The surface this nanobody covers on its target, a bacterial PqqD family protein, is formed by helices and the edge of a neighbouring strand. It mixes hydrophobic side chains, exposed backbone and several acidic residues.

Target sequence: MEQYPLKSKDTAHRTLGEEAVVVNFQSSFFYHLNPVGTFIWEHCDGEHTVAQIAAALTAEYQVTTQEAAQDCRQFIGELVTEGLLNWRSPRES

Starting nanobody: QVQLVESGGGLVQSGDSLRLSCTASGRIFSNFNMGWYRQAPGKRRELVADINTGGGTNYADSVKGRFTISRDNTKDTVYLQMNSLKPEDTAVYYCNAGHRFAYENYWGKGTQVTVSS

Residues are numbered sequentially along each chain, not by an antibody scheme. Everything said here about binding, structures and outcomes alike, is computed rather than measured.

At the start, the binder's CDR3 (including H99 to E104) runs beside target residues Y31 to N34 and reaches the helices around V36 and F75. Its CDR1 (including R27 to N31) lies near target Q74 and E78. Each round edits the template, meaning the best design so far, and is compared with it.

Does the R100S variant still hold onto the target as well as the starting design?

Yes, about as well, by prediction, and the template stays. Binder R100 forms a salt bridge with target D71 and a hydrogen bond to N34 involving backbone. Serine keeps only the latter, and binder E104 also leaves target Y31. The salt bridge appears dispensable here.

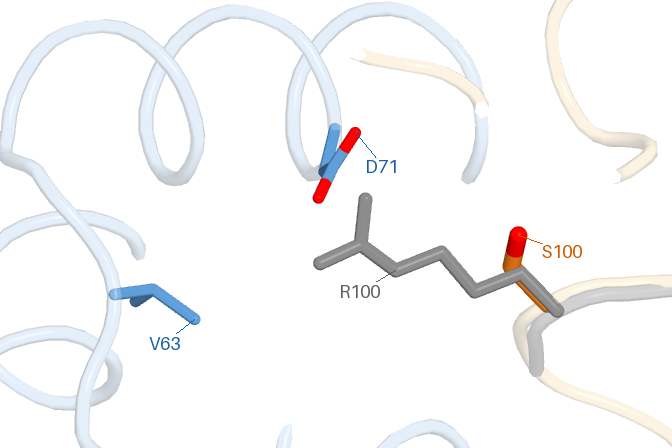
R100S near target V63 and D71, with the old side chain gray, the new one orange and target residues blue. Here and below, any dashes link polar atoms that lie close in one sampled model; the text goes by what most predictions agree on, which may be fewer bonds.

Would R27K/I28L/S30I/F101N make the binder better?

Probably not; the prediction looks unchanged, so the edits are dropped. Binder position 27 trades target Y31 and E78 for F29, position 28 loses its faint touch on Q74, and position 30 its hydrogen bond there. N101 gives up the phenyl ring's contacts with target V36 and I40, but keeps the backbone pairing with N34 and hydrogen-bonds to D71. Gains and losses may cancel.

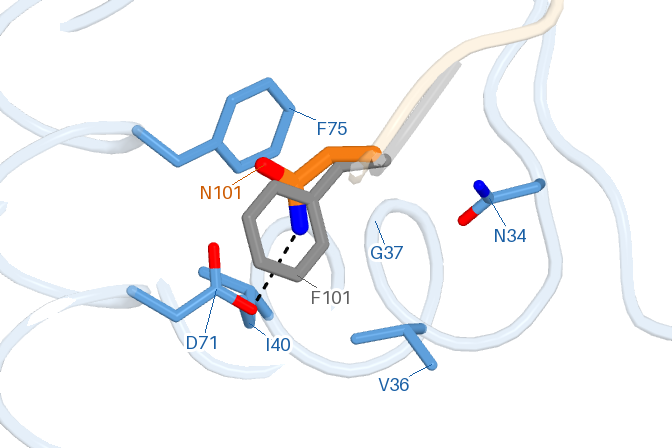
F101N among target N34, V36, G37, I40, D71 and F75.

Does S30L help or hurt?

It helps predicted binding and enters the template. Binder S30 hydrogen-bonds to target Q74, whereas leucine only grazes it. The neighbouring binder N31, however, now rests against Q74 and hydrogen-bonds to its backbone. The benefit may therefore be indirect, through a better seating of CDR1.

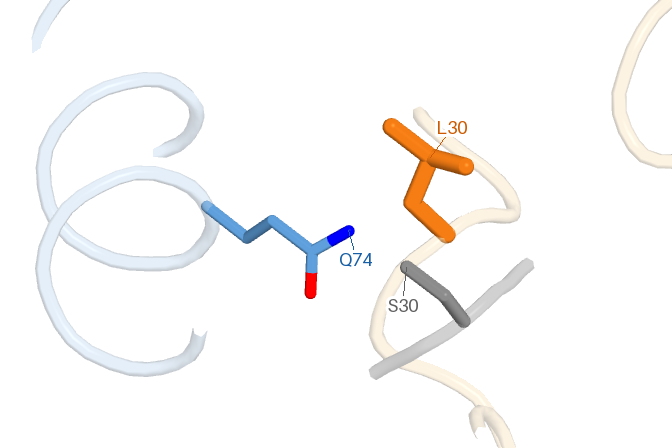
S30L beside target Q74.

With F101L, is the target held as well as before?

No, the predicted hold is weaker, and the edit is set aside. Leucine keeps the backbone pairing with target N34 and the contacts with V36, G37 and F75, but falls short of I40 and D71. Binder H99 and A102 lose packing against target E78 and Y31, and binder E104 comes near the like-charged E78. These knock-on changes may matter as much as the smaller side chain.

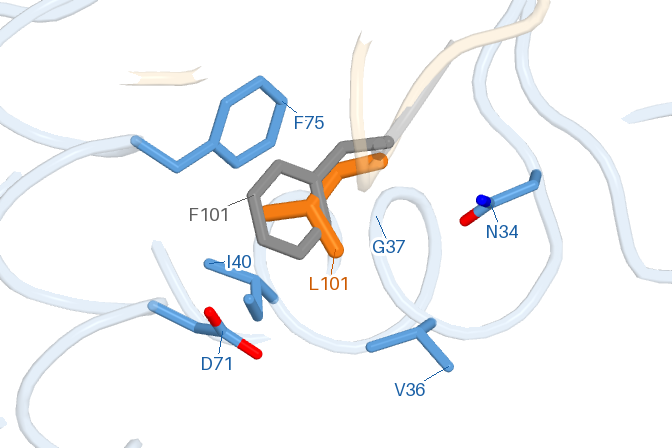
F101L with target N34, V36, G37, I40, D71 and F75.

Would L30P/Y103M improve the binder?

Probably not; it looks far worse in the prediction, and the template stands. Binder P30 skims target E78 instead of Q74. M103 retains the backbone pairing with target H32 but loses tyrosine's hydrogen bond to E19 and its contact with L33. Methionine has no hydroxyl to offer, while proline constrains the loop, so either could be responsible.

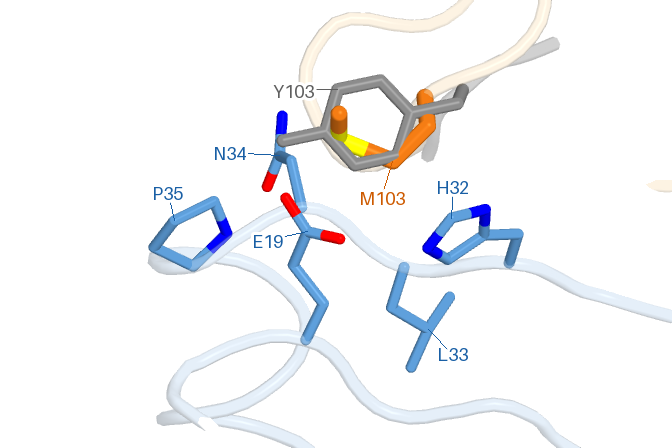
Y103M beside target E19, H32, L33, N34 and P35.

Does H99Y/F101Y help or hurt?

It hurts badly in the model and is discarded. The variant cannot be placed reliably, so its contacts are unknown. In the template, binder H99 lies against target F75 and hydrogen-bonds to E78, while F101 fits among V36, G37, I40 and F75. Larger, hydroxyl-bearing rings may be too much for these spaces.

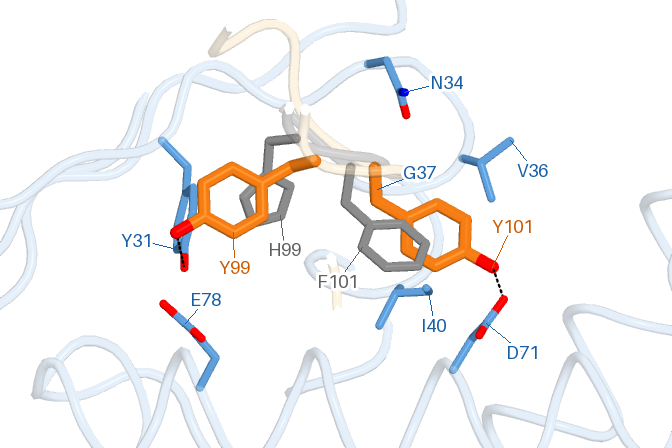
F101Y and H99Y with target Y31, N34, V36, G37, I40, D71 and E78.

Does the R27F/R100K/F101S/A102R variant keep the template's grip?

No, it is predicted to hold far less well and is not kept. No dependable binding arrangement emerges. Binder R27 had been touching target F29 and E82, and R100 pairing with D71. A plausible cause lies further along: serine strips away the ring at 101, and arginine puts a charge where A102 met target Y31 and L33.

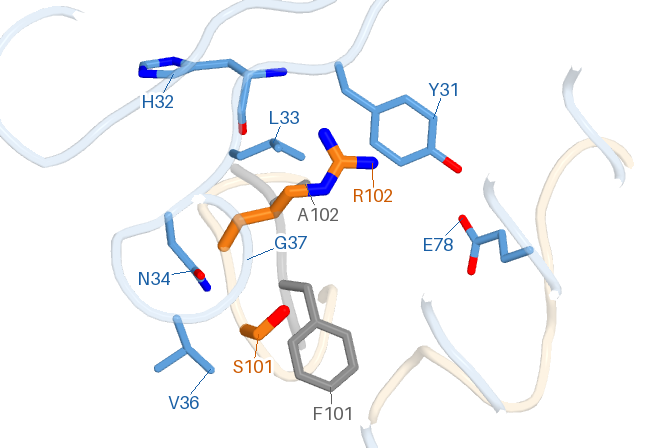
F101S and A102R, laid onto the earlier design's pose, with target Y31, H32, L33, N34, V36, G37 and E78.

Would I28G/R100K make a better binder?

Probably, yes; the prediction improves, and both edits join the template. Binder I28 lay against target E78 and T81, whereas glycine just brushes E78. K100 preserves arginine's links to target N34 and D71, and binder A102 slips off Y31. The contacts do not explain the gain, and neither edit can be credited alone.

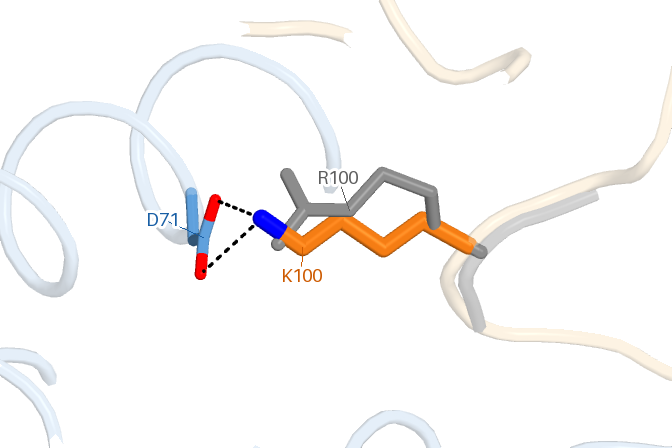
R100K beside target D71.

Is G28P/N31L/F101L/A102M a help or a hindrance?

A help, by prediction, and this becomes the template. Binder P28 settles against target E78. L31 exchanges asparagine's hydrogen bonds to Q74 and E78 for packing against both and F75. M102 extends beyond alanine's contact with target L33 to Y31 and F75. L101 again gives up I40 and D71, though binder K100 now leans on D71.

Broader hydrophobic cover around target F75 is a likely reason for the gain. F101L was unfavorable alone, so its companions may either outweigh its cost or make it fit.

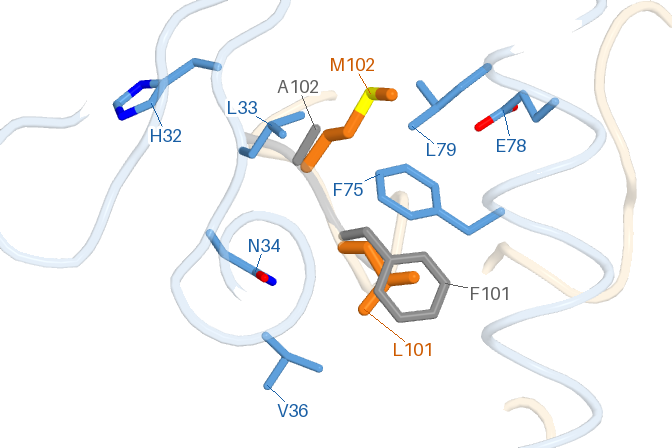
F101L and A102M with target H32, L33, N34, V36, F75, E78 and L79.

Does the L101R variant hold on as well as the template?

No, predicted binding falls sharply, and leucine stays. Binder L101 sits against target V36, G37 and F75, but with arginine the model finds no trustworthy placement. Burying a long, charged side chain in this largely nonpolar spot is probably costly, even with target D71 nearby.

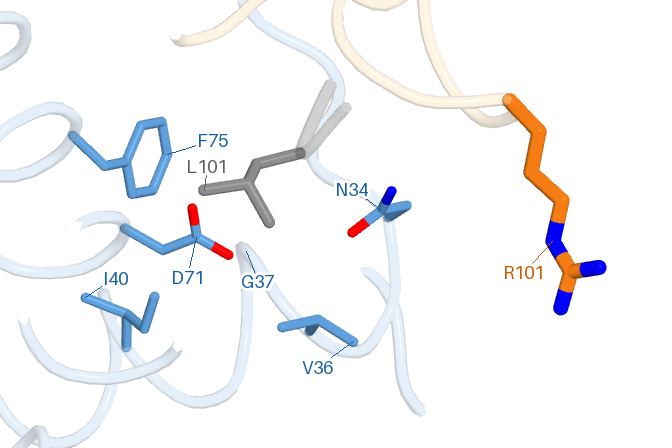
L101R, laid onto the earlier design's pose, among target N34, V36, G37, I40, D71 and F75.

Would G56S make the binder better?

Probably not; the computed result looks about the same, and the template is unchanged. This binder position is in CDR2, and neither glycine nor serine makes lasting contact with the target, so the added hydroxyl has no evident partner there.

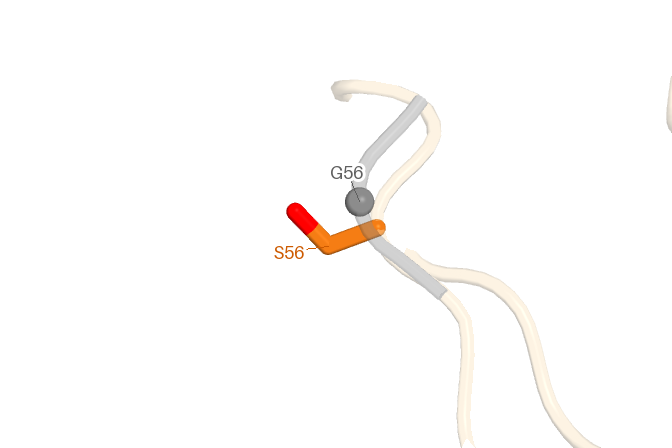
G56S, with no target residue close enough to be drawn.

Does R27K/K100Q/M102K/Y103N help or hurt?

It hurts predicted binding greatly and is left behind. The variant's position on the target is too uncertain for contacts to be read. Glutamine cannot keep binder K100's salt bridge to target D71, lysine brings charge to M102's site on Y31, L33 and F75, and asparagine removes the Y103 ring from beside E19 and H32. K27 at least retains the charge that paired with E78. The blame cannot be apportioned.

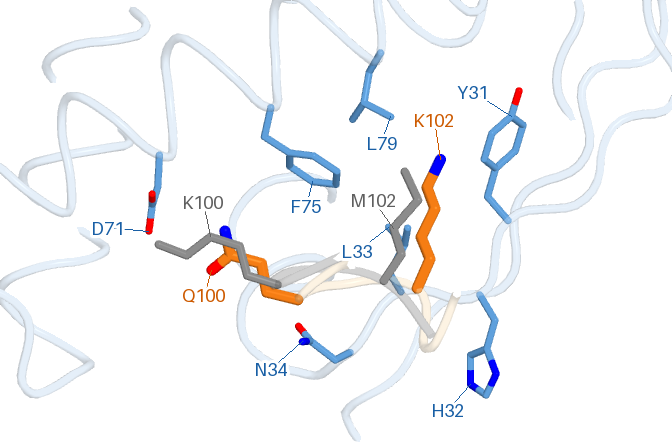
K100Q and M102K, laid onto the earlier design's pose, with target Y31, H32, L33, N34, D71, F75 and L79.

Does the G54S/G56S variant hold the target equally well?

Yes, just about, in the model, so the template remains. Neither binder glycine has a steady target partner. S54 comes just within reach of target E67, and S56 still finds none. This part of CDR2 seems peripheral.

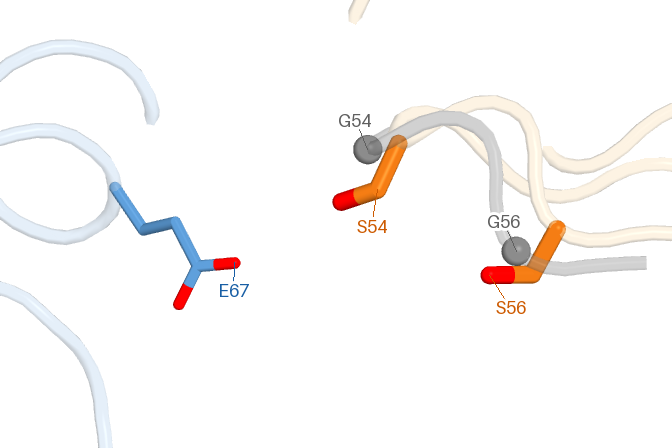
G54S and G56S near target E67.

Would M102L/Y103H improve on the template?

Probably not; it is predicted to be worse and is not adopted. Binder L102 meets target Y31, L33 and F75, as methionine does. H103 keeps the hydrogen bond to target E19 and the backbone pairing with H32 but loses L33, while binder K100 gains a salt bridge to E67. Bonding to E19 is apparently not enough; the smaller ring or the branched leucine may fit less closely.

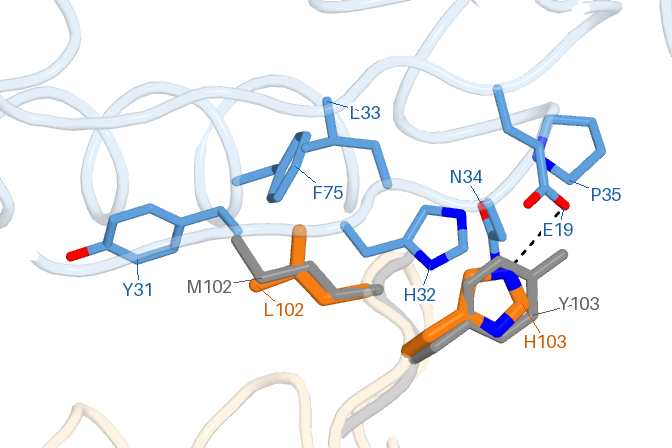
Y103H and M102L with target E19, Y31, H32, L33, N34, P35 and F75.

Does L30I/L101M help or hurt?

It hurts, by a large predicted margin, and both leucines stay. Binder I30 adds target Q70 to its contact with Q74. M101 keeps leucine's partners and also reaches I40 and D71, while binder K100 stops packing against D71. The contacts do not account for such a drop; touching more residues need not mean fitting better.

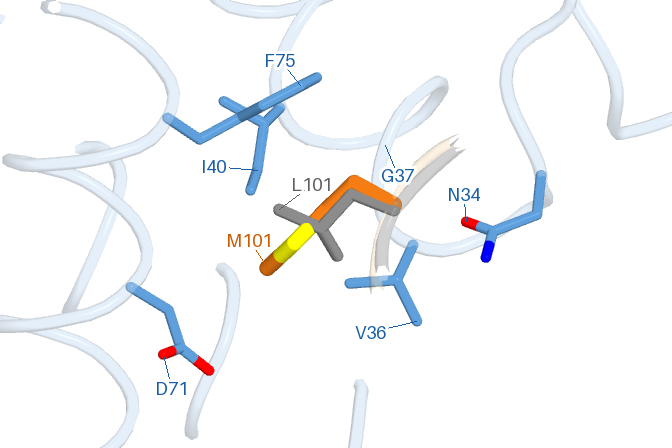
L101M among target N34, V36, G37, I40, D71 and F75.

Does the H99K/Y103E variant hold on as well as before?

No, its modelled hold is much weaker, and it is rejected. Binder K99 abandons histidine's partners, target F75 and E78, for a salt bridge with E82. E103 still pairs with the H32 backbone but loses L33 and sets a negative charge beside target E19, where tyrosine made a hydrogen bond. The binder shifts, with its R27 and P28 leaving E78. Repulsion and the loss of the histidine contacts may both contribute.

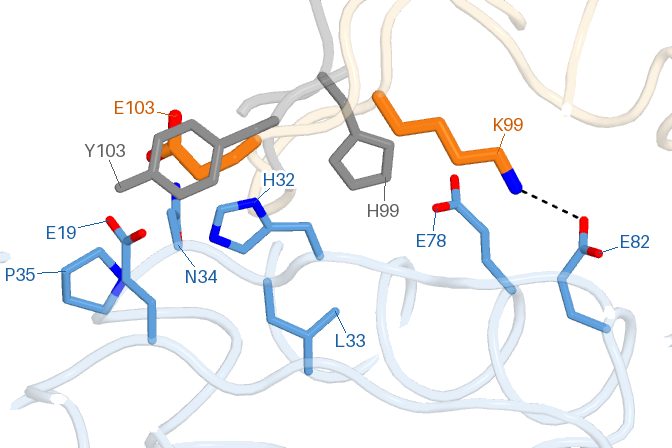
Y103E and H99K with target E19, H32, L33, N34, P35, E78 and E82.

The best design overall is the template formed in the ninth round, which differs from the start by I28P/S30L/N31L/R100K/F101L/A102M. It is predicted to bind far better than the starting design, with a confidently modelled interface.

Final nanobody: QVQLVESGGGLVQSGDSLRLSCTASGRPFLLFNMGWYRQAPGKRRELVADINTGGGTNYADSVKGRFTISRDNTKDTVYLQMNSLKPEDTAVYYCNAGHKLMYENYWGKGTQVTVSS

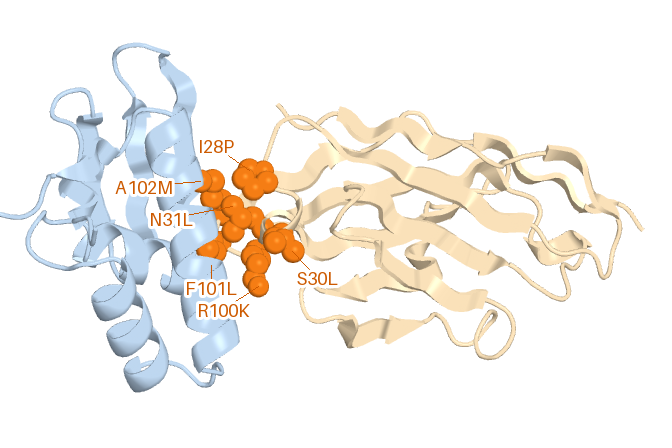
The whole final complex, with the target pale blue, the binder pale orange and side chains that differ from the start as orange spheres.

What, then, does this target want from a binder?

The predictions favor a CDR3 whose backbone pairs with target N34 and H32 through binder positions 101 and 103, with hydrophobic side chains around target F75. That means leucine at 31, methionine at 102, and phenylalanine or leucine at 101, depending on its neighbours. In CDR1, L30 and P28 rest against target Q74 and E78.

The acidic residues are met by binder R27 and H99 at E78, K100 at D71, and Y103 at E19, although the salt bridge to D71 is dispensable in the starting design. H99 and Y103 are worth keeping: every variant replacing either fares worse, though always with other edits present.

The predictions argue against arginine at 101 and, less directly, against positive charge at 102 or an acid facing target E19. Serines at 54 and 56 in CDR2 offer no clear gain.